The target is the Nudix hydrolase NudL from Actinomycetota.

Target sequence: MLVPLYVQDGRLHAVFTKRGEDLRRHPGEISFPGGRQDDDESDLRLTALREAEEEIGLPREAVQLVGALQPTPTIATNYAVYPFVGLIDPGRQWTLSAREVAAVLELSLHDLRAGYQRKRLLRRGVPFRTDVYIVGDHLIWGATARMLSDLLERIHPLLDDEGAG

Starting binder: MVRLTPEQEAAARRFLESDDFDEEDFYRYLEEVFGPGSLPVRFFRIFNGPKAIEKDFLRLLLRRAR

Co-folded model of the target and the binder:
Amino acid sequence: MLVPLYVQDGRLHAVFTKRGEDLRRHPGEISFPGGRQDDDESDLRLTALREAEEEIGLPREAVQLVGALQPTPTIATNYAVYPFVGLIDPGRQWTLSAREVAAVLELSLHDLRAGYQRKRLLRRGVPFRTDVYIVGDHLIWGATARMLSDLLERIHPLLDDEGAG
Amino acid sequence: MVRLTPEQEAAARRFLESDDFDEEDFYRYLEEVFGPGSLPVRFFRIFNGPKAIEKDFLRLLLRRAR
Repeated sequence: MLVPLYVQDGRLHAVFTKRGEDLRRHPGEISFPGGRQDDDESDLRLTALREAEEEIGLPREAVQLVGALQPTPTIATNYAVYPFVGLIDPGRQWTLSAREVAAVLELSLHDLRAGYQRKRLLRRGVPFRTDVYIVGDHLIWGATARMLSDLLERIHPLLDDEGAG
Repeated sequence: MVRLTPEQEAAARRFLESDDFDEEDFYRYLEEVFGPGSLPVRFFRIFNGPKAIEKDFLRLLLRRAR
């Protein structure tokens, strides 16, 4: 999985994908690009770059990897997600997979941090409280929200430099 | 578009040859190349990624420097 970041007008932004609302699994779900990690590749960094290129047309040469976030277990599966952080240039046009990705979201980390809430959601009819991020009509939860929390905790000094918190 | 001096190229190659280089030495090298407080330096410090990512970056710098 790739966490693409860029700076535009002195503000940090992250890039997400939003799934189509008519999909059978996870309709409208927001995630970082490159969420399919294929065990056939020996280097998970190359997998993350290739899958992001396939999903949103982000050329792997346009990404400068700078690190990784903590591996995040998924609730529904027996595997962890390995999020790699990459720097890109702003103003990129995206080439979307028409089958899976309905939109690319480019959200400022300042707005994402301000959108933090603890909220009750339903999973299989069972309510639970969880951390979420809300920006406009976009809801980020689950593994994506956990990775975003890790990112925001690490990068908060840069966000504080952008403006008062 | 970063250009390296011959000394900076040699330093990058020494990092690539090491299995256990000190992270602070790597960050100081980046400060020399990009300047203190620059975004590459701040991001590498913040994310503290595995040495494989840091070595991939050094290989990229060497390719661009030719």

Every structure here, and every verdict on whether a mutation strengthens, weakens or maintains binding, is computed rather than measured.

The first candidate, A52S/F57L, is predicted to be strongly deleterious. In the starting binder's fourth helix, A52 hydrogen-bonds through its backbone to target R45, and F57 rests against target Q64. Serine adds a hydroxyl and leucine removes a flat ring, but the mutant cannot be placed reliably on the target, and either change could be responsible.

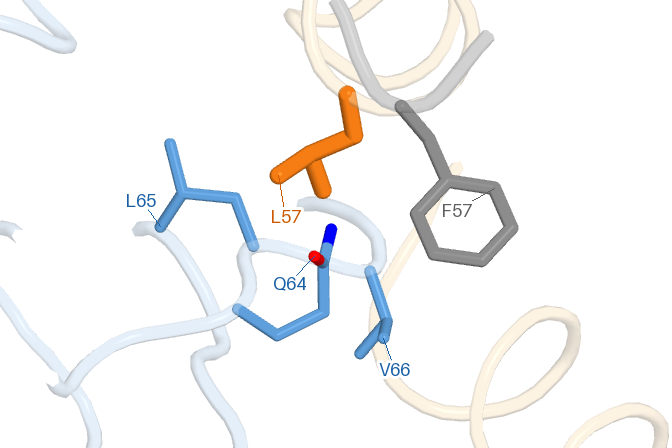
F57L overlaid on the starting pose, with the old side chain gray, the new one orange, and target Q64, L65 and V66 blue. Only one of the repeated predictions is pictured each time, with dashes for its possible hydrogen bonds; a bond that most other predictions lack is treated as absent in the text.

F57K on its own is predicted to be deleterious. A flexible, charged lysine replaces the ring lying against target Q64. Its new contacts are uncertain, but the loss of a broad packing surface is a plausible cause.

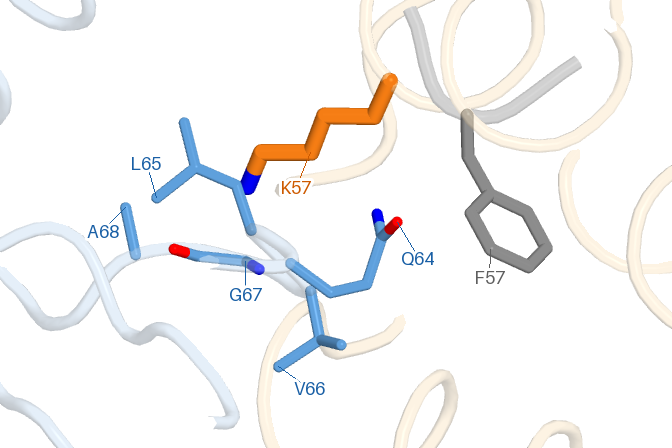
F57K overlaid on the starting pose, beside target Q64 through A68.

L39E/F43R, in the binder's third helix, is predicted to be highly deleterious. L39 only grazes target V7, whereas F43 nestles among target L12, V66, L87, I155 and L158. No convincing complex emerges, probably because burying charges against these hydrocarbon side chains is costly.

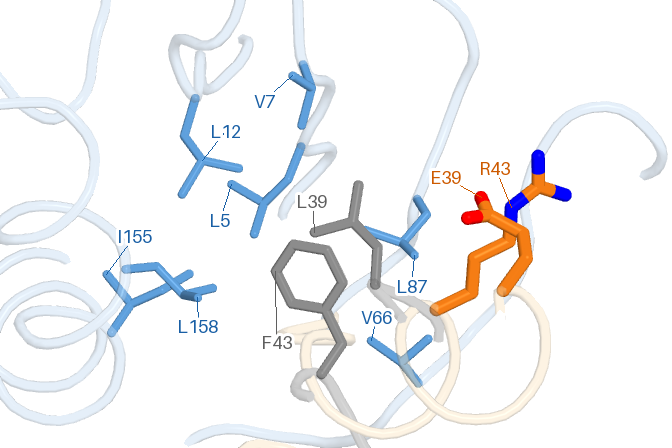
L39E/F43R on the starting pose, near target V7, L12, V66, L87, I155 and L158.

Next, A12L/I53A is predicted to be deleterious. Binder A12, in the first helix, has no consistent partner on the target, while I53 lies against target R45, L65, V66, G67 and F84. Trimming that isoleucine is the likelier cause, though the mutations are not separated and the new arrangement is unclear.

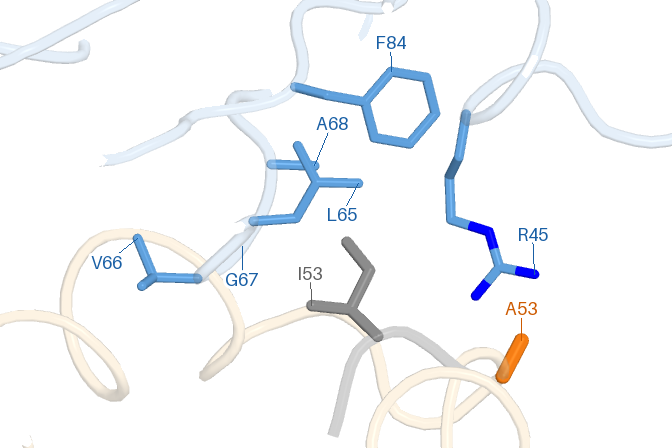
I53A on the starting pose, with target R45, L65, V66, G67 and F84.

For F43Y/D56L, the predicted effect is strongly deleterious. Tyrosine brings a hydroxyl to the nonpolar surroundings of binder F43, and leucine cannot reproduce the salt bridge from D56 to target R45. Either could explain why the model finds no dependable binding mode.

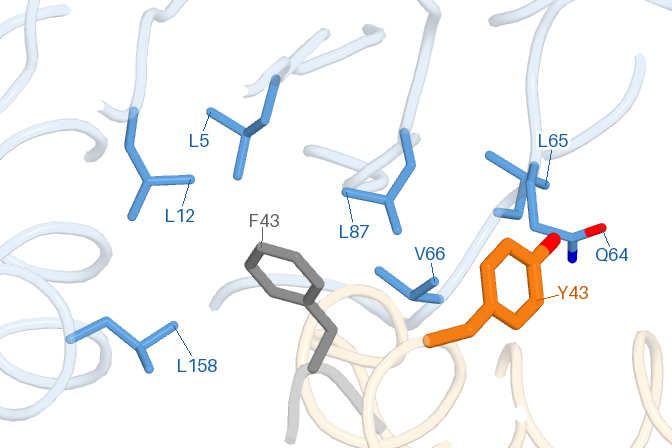
F43Y on the starting pose, among target L5, L12, V66, L87 and L158.

R42N/I46Y is predicted to be severely deleterious. Both third-helix residues originally touch target L158; R42 also forms a salt bridge with target D161, and I46 leans on target R154. Asparagine gives up charge and reach, while tyrosine may crowd its site. Without a trustworthy structure, both explanations remain guesses.

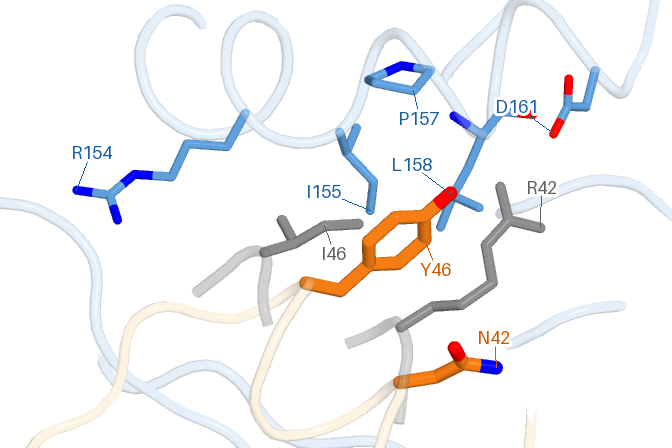
R42N/I46Y on the starting pose, facing target R154, L158 and D161.

F44I is predicted to be beneficial, and this candidate becomes the incumbent. In the third helix, isoleucine keeps the contact that phenylalanine makes with target V66. The gains appear elsewhere: binder F43 reaches target L5, F57 meets target V66, and L60 settles against target Q64. A smaller side chain that is still hydrophobic may let the surrounding surfaces fit more closely.

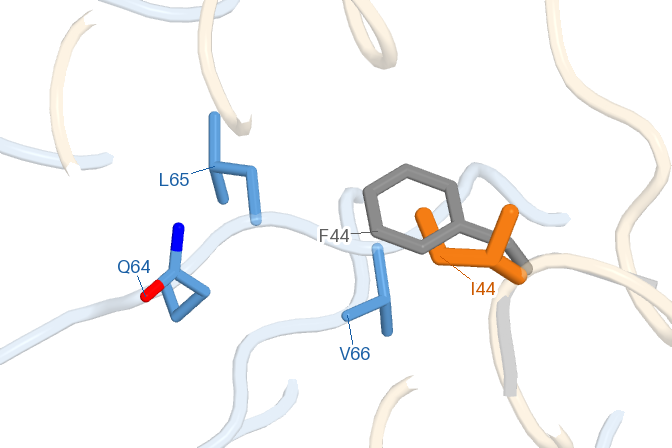
F44I beside target Q64, L65 and V66.

On that background, F47I is predicted to be strongly deleterious. The incumbent's F47, in the third helix, contacts target V66, G67, L69, V85, R154 and I155. The mutant's placement is doubtful, but a shorter, branched side chain probably cannot span this patch as the ring does. The same substitution can have opposite effects just a helical turn apart.

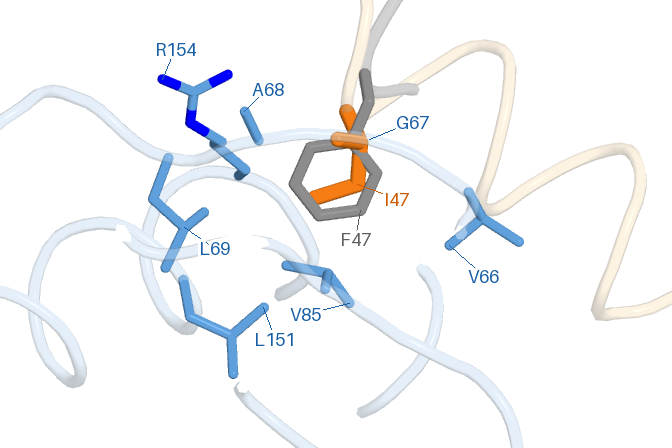
F47I among target V66, G67, L69, V85 and R154.

F43N is predicted to be highly deleterious. It puts a small polar amide where the binder's ring meets target L5, L12, V66, L87, I155 and L158, and no well-defined complex results. This single mutation suggests that position 43 needs hydrophobic bulk, consistent with the earlier pairs containing arginine or tyrosine.

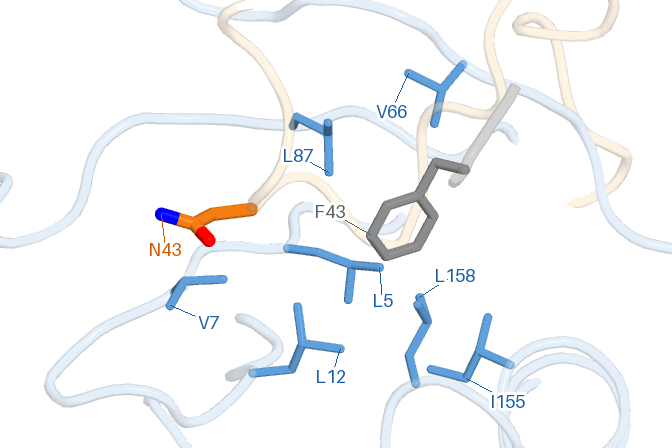
F43N overlaid on the incumbent's pose, among target L5, L12, V66, L87, I155 and L158.

The prediction for D56E is strongly deleterious. Glutamate keeps the charge that pairs binder D56 with target R45 and adds just one methylene, yet the binder's position becomes uncertain. The salt bridge may depend on the shorter reach of aspartate.

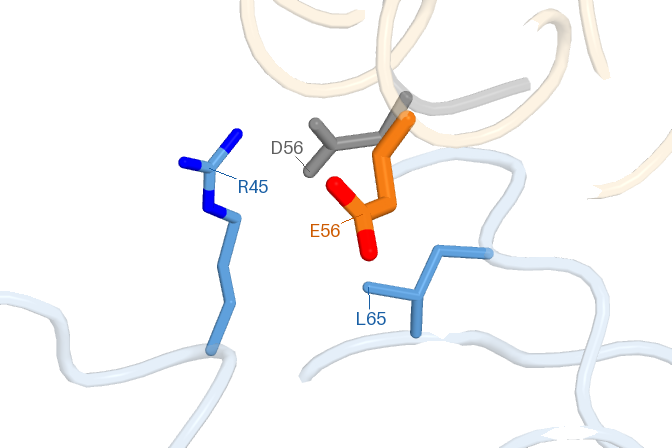
D56E with target R45 and L65.

A52D is predicted to be deleterious. The binder's backbone hydrogen bond to target R45 survives, but the new carboxylate gains no salt bridge with that arginine. The contacts do not explain the decline.

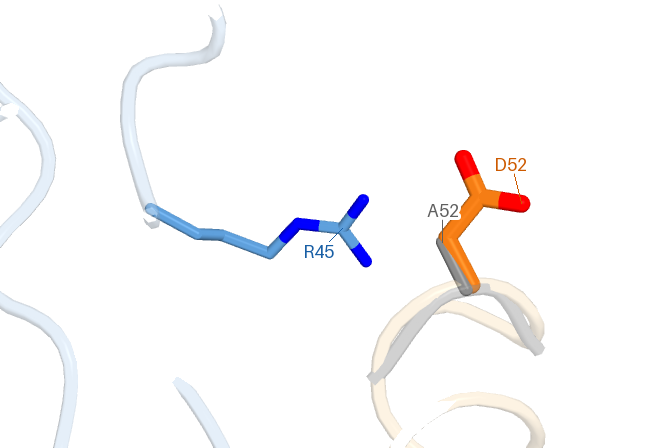
A52D next to target R45.

With F47Y, the change is predicted to be severely deleterious. The binder keeps its ring but adds a hydroxyl at a site lined partly by target L69, V85 and I155. The new contacts cannot be assigned with confidence; the hydroxyl may lack either room or a hydrogen-bond partner. Together with F47I, this suggests a close fit to phenylalanine.

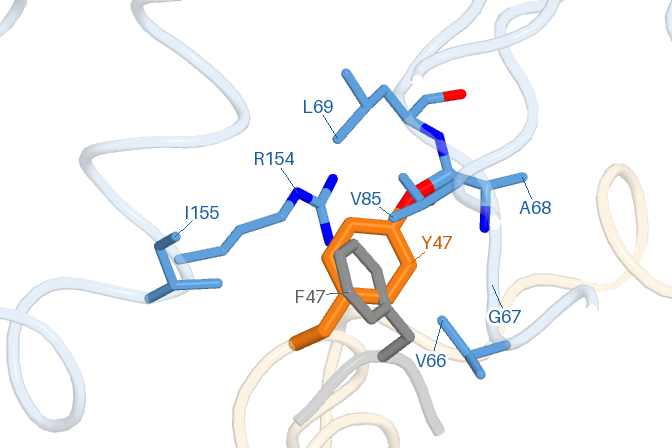
F47Y among target V66, G67, L69, V85, R154 and I155.

R42Y is predicted to be strongly deleterious. Binder R42 offers both a hydrocarbon stem for target L158 and a positive tip for target D161. Tyrosine could supply packing but no charge, which may be why the model does not settle on a bound arrangement.

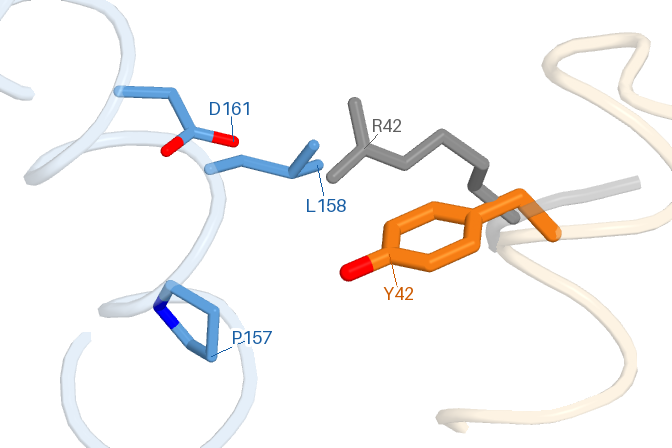
R42Y near target P157, L158 and D161.

L60V, in the fourth helix, is predicted to be beneficial and joins F44I in the incumbent. Valine still touches target Q64. Meanwhile, binder F47 picks up target A68, and binder R64 gains a hydrogen bond to the backbone of target A62. The shorter side chain perhaps allows this end of the helix to approach the target.

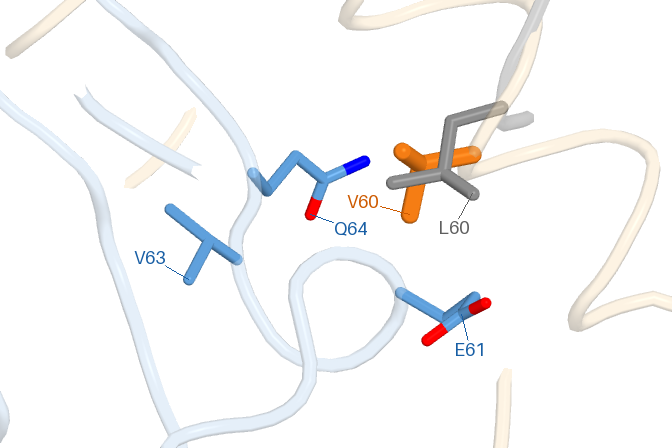
L60V beside target E61, V63 and Q64.

The pair L61E/R64K is predicted to be highly deleterious. Binder L61 only brushes target Q64, while binder R64 supplies the new hydrogen bond to target A62. Lysine may not reproduce that bond, and the added glutamate could be repelled by target E61. The modelled complex is too uncertain to distinguish these possibilities.

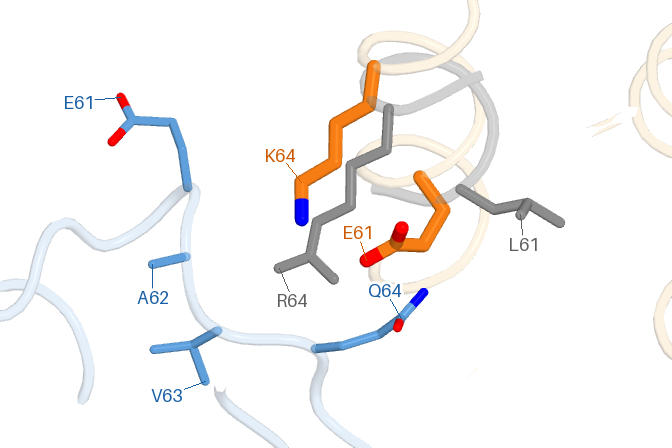
L61E/R64K on the incumbent's pose, alongside target E61 through Q64.

G49P/P50S is predicted to be beneficial, and both mutations are carried forward. They shift a proline one place earlier in the loop between the binder's third and fourth helices. Neither original residue keeps a lasting contact with the target. Now P49 rests on target V66, binder F47 loses its contact with that valine, and S50 has no regular partner. Proline may add packing and favorably shape the loop, but neither mutation can be credited alone.

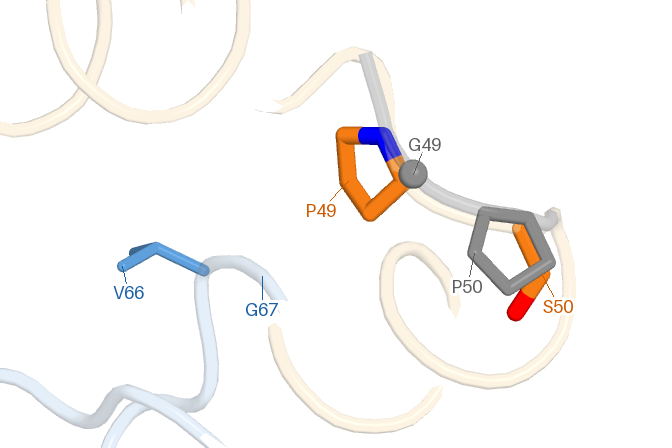
G49P/P50S next to target V66 and G67.

R42F is predicted to be strongly deleterious, leaving the incumbent in place. Phenylalanine might suit target L158, but it cannot form the salt bridge to target D161, and no reliable binding geometry is found. Asparagine, tyrosine and phenylalanine all remove the charge at binder position 42, making that loss a likely common cause.

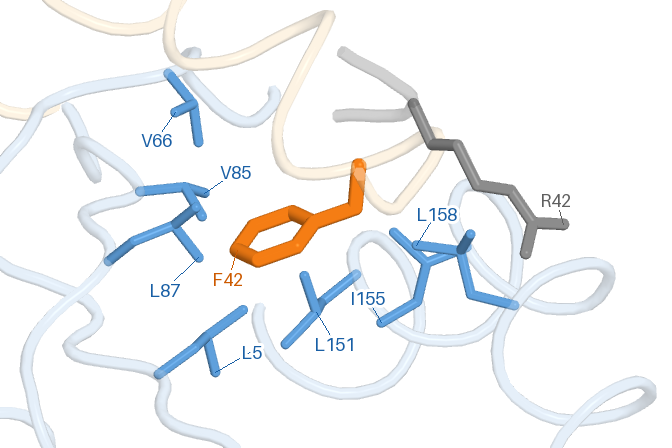
R42F on the incumbent's pose, with target L5, V66, V85, L87, L151, I155 and L158.

The best design carries F44I/G49P/P50S/L60V. Together these mutations are predicted to be strongly beneficial relative to the start, and the interface is modelled with confidence.

Final binder: MVRLTPEQEAAARRFLESDDFDEEDFYRYLEEVFGPGSLPVRFIRIFNPSKAIEKDFLRVLLRRAR

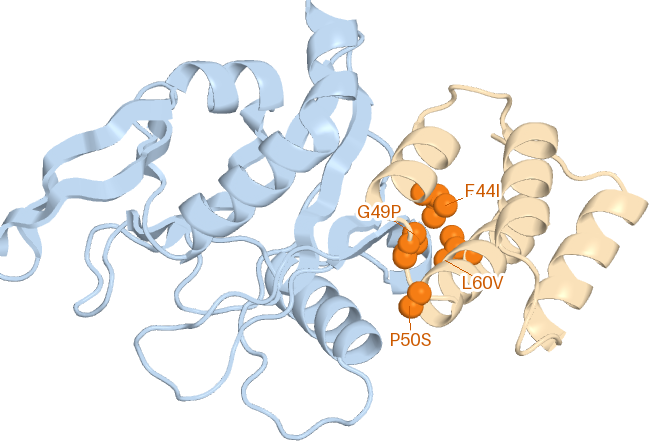
The whole final complex, with the target pale blue, the binder pale orange, and side chains that differ from the start as orange spheres.

For this target, the predictions favor a hydrophobic center built on binder F43, F47 and I53. F43 fills the patch around target L12, V66, L87 and L158; F47 covers target G67, L69, V85 and I155; and I53 lies against target L65 and F84. Binder I46 and F57 extend the packing toward target R154 and Q64, respectively. The case for I46 and I53 is less direct, since each changes only in paired mutations.

Around that center, the predictions favor specific polar partners: binder R42 for target D161, binder D56 for target R45 and, more tentatively, binder R64 for the backbone of target A62. They also prefer compact hydrophobic residues at binder positions 44 and 60, along with the P49/S50 loop. The changes to avoid in the binder are adding polarity or removing the ring at 43 and 47, putting lysine at 57 or aspartate at 52, neutralizing R42, and lengthening D56.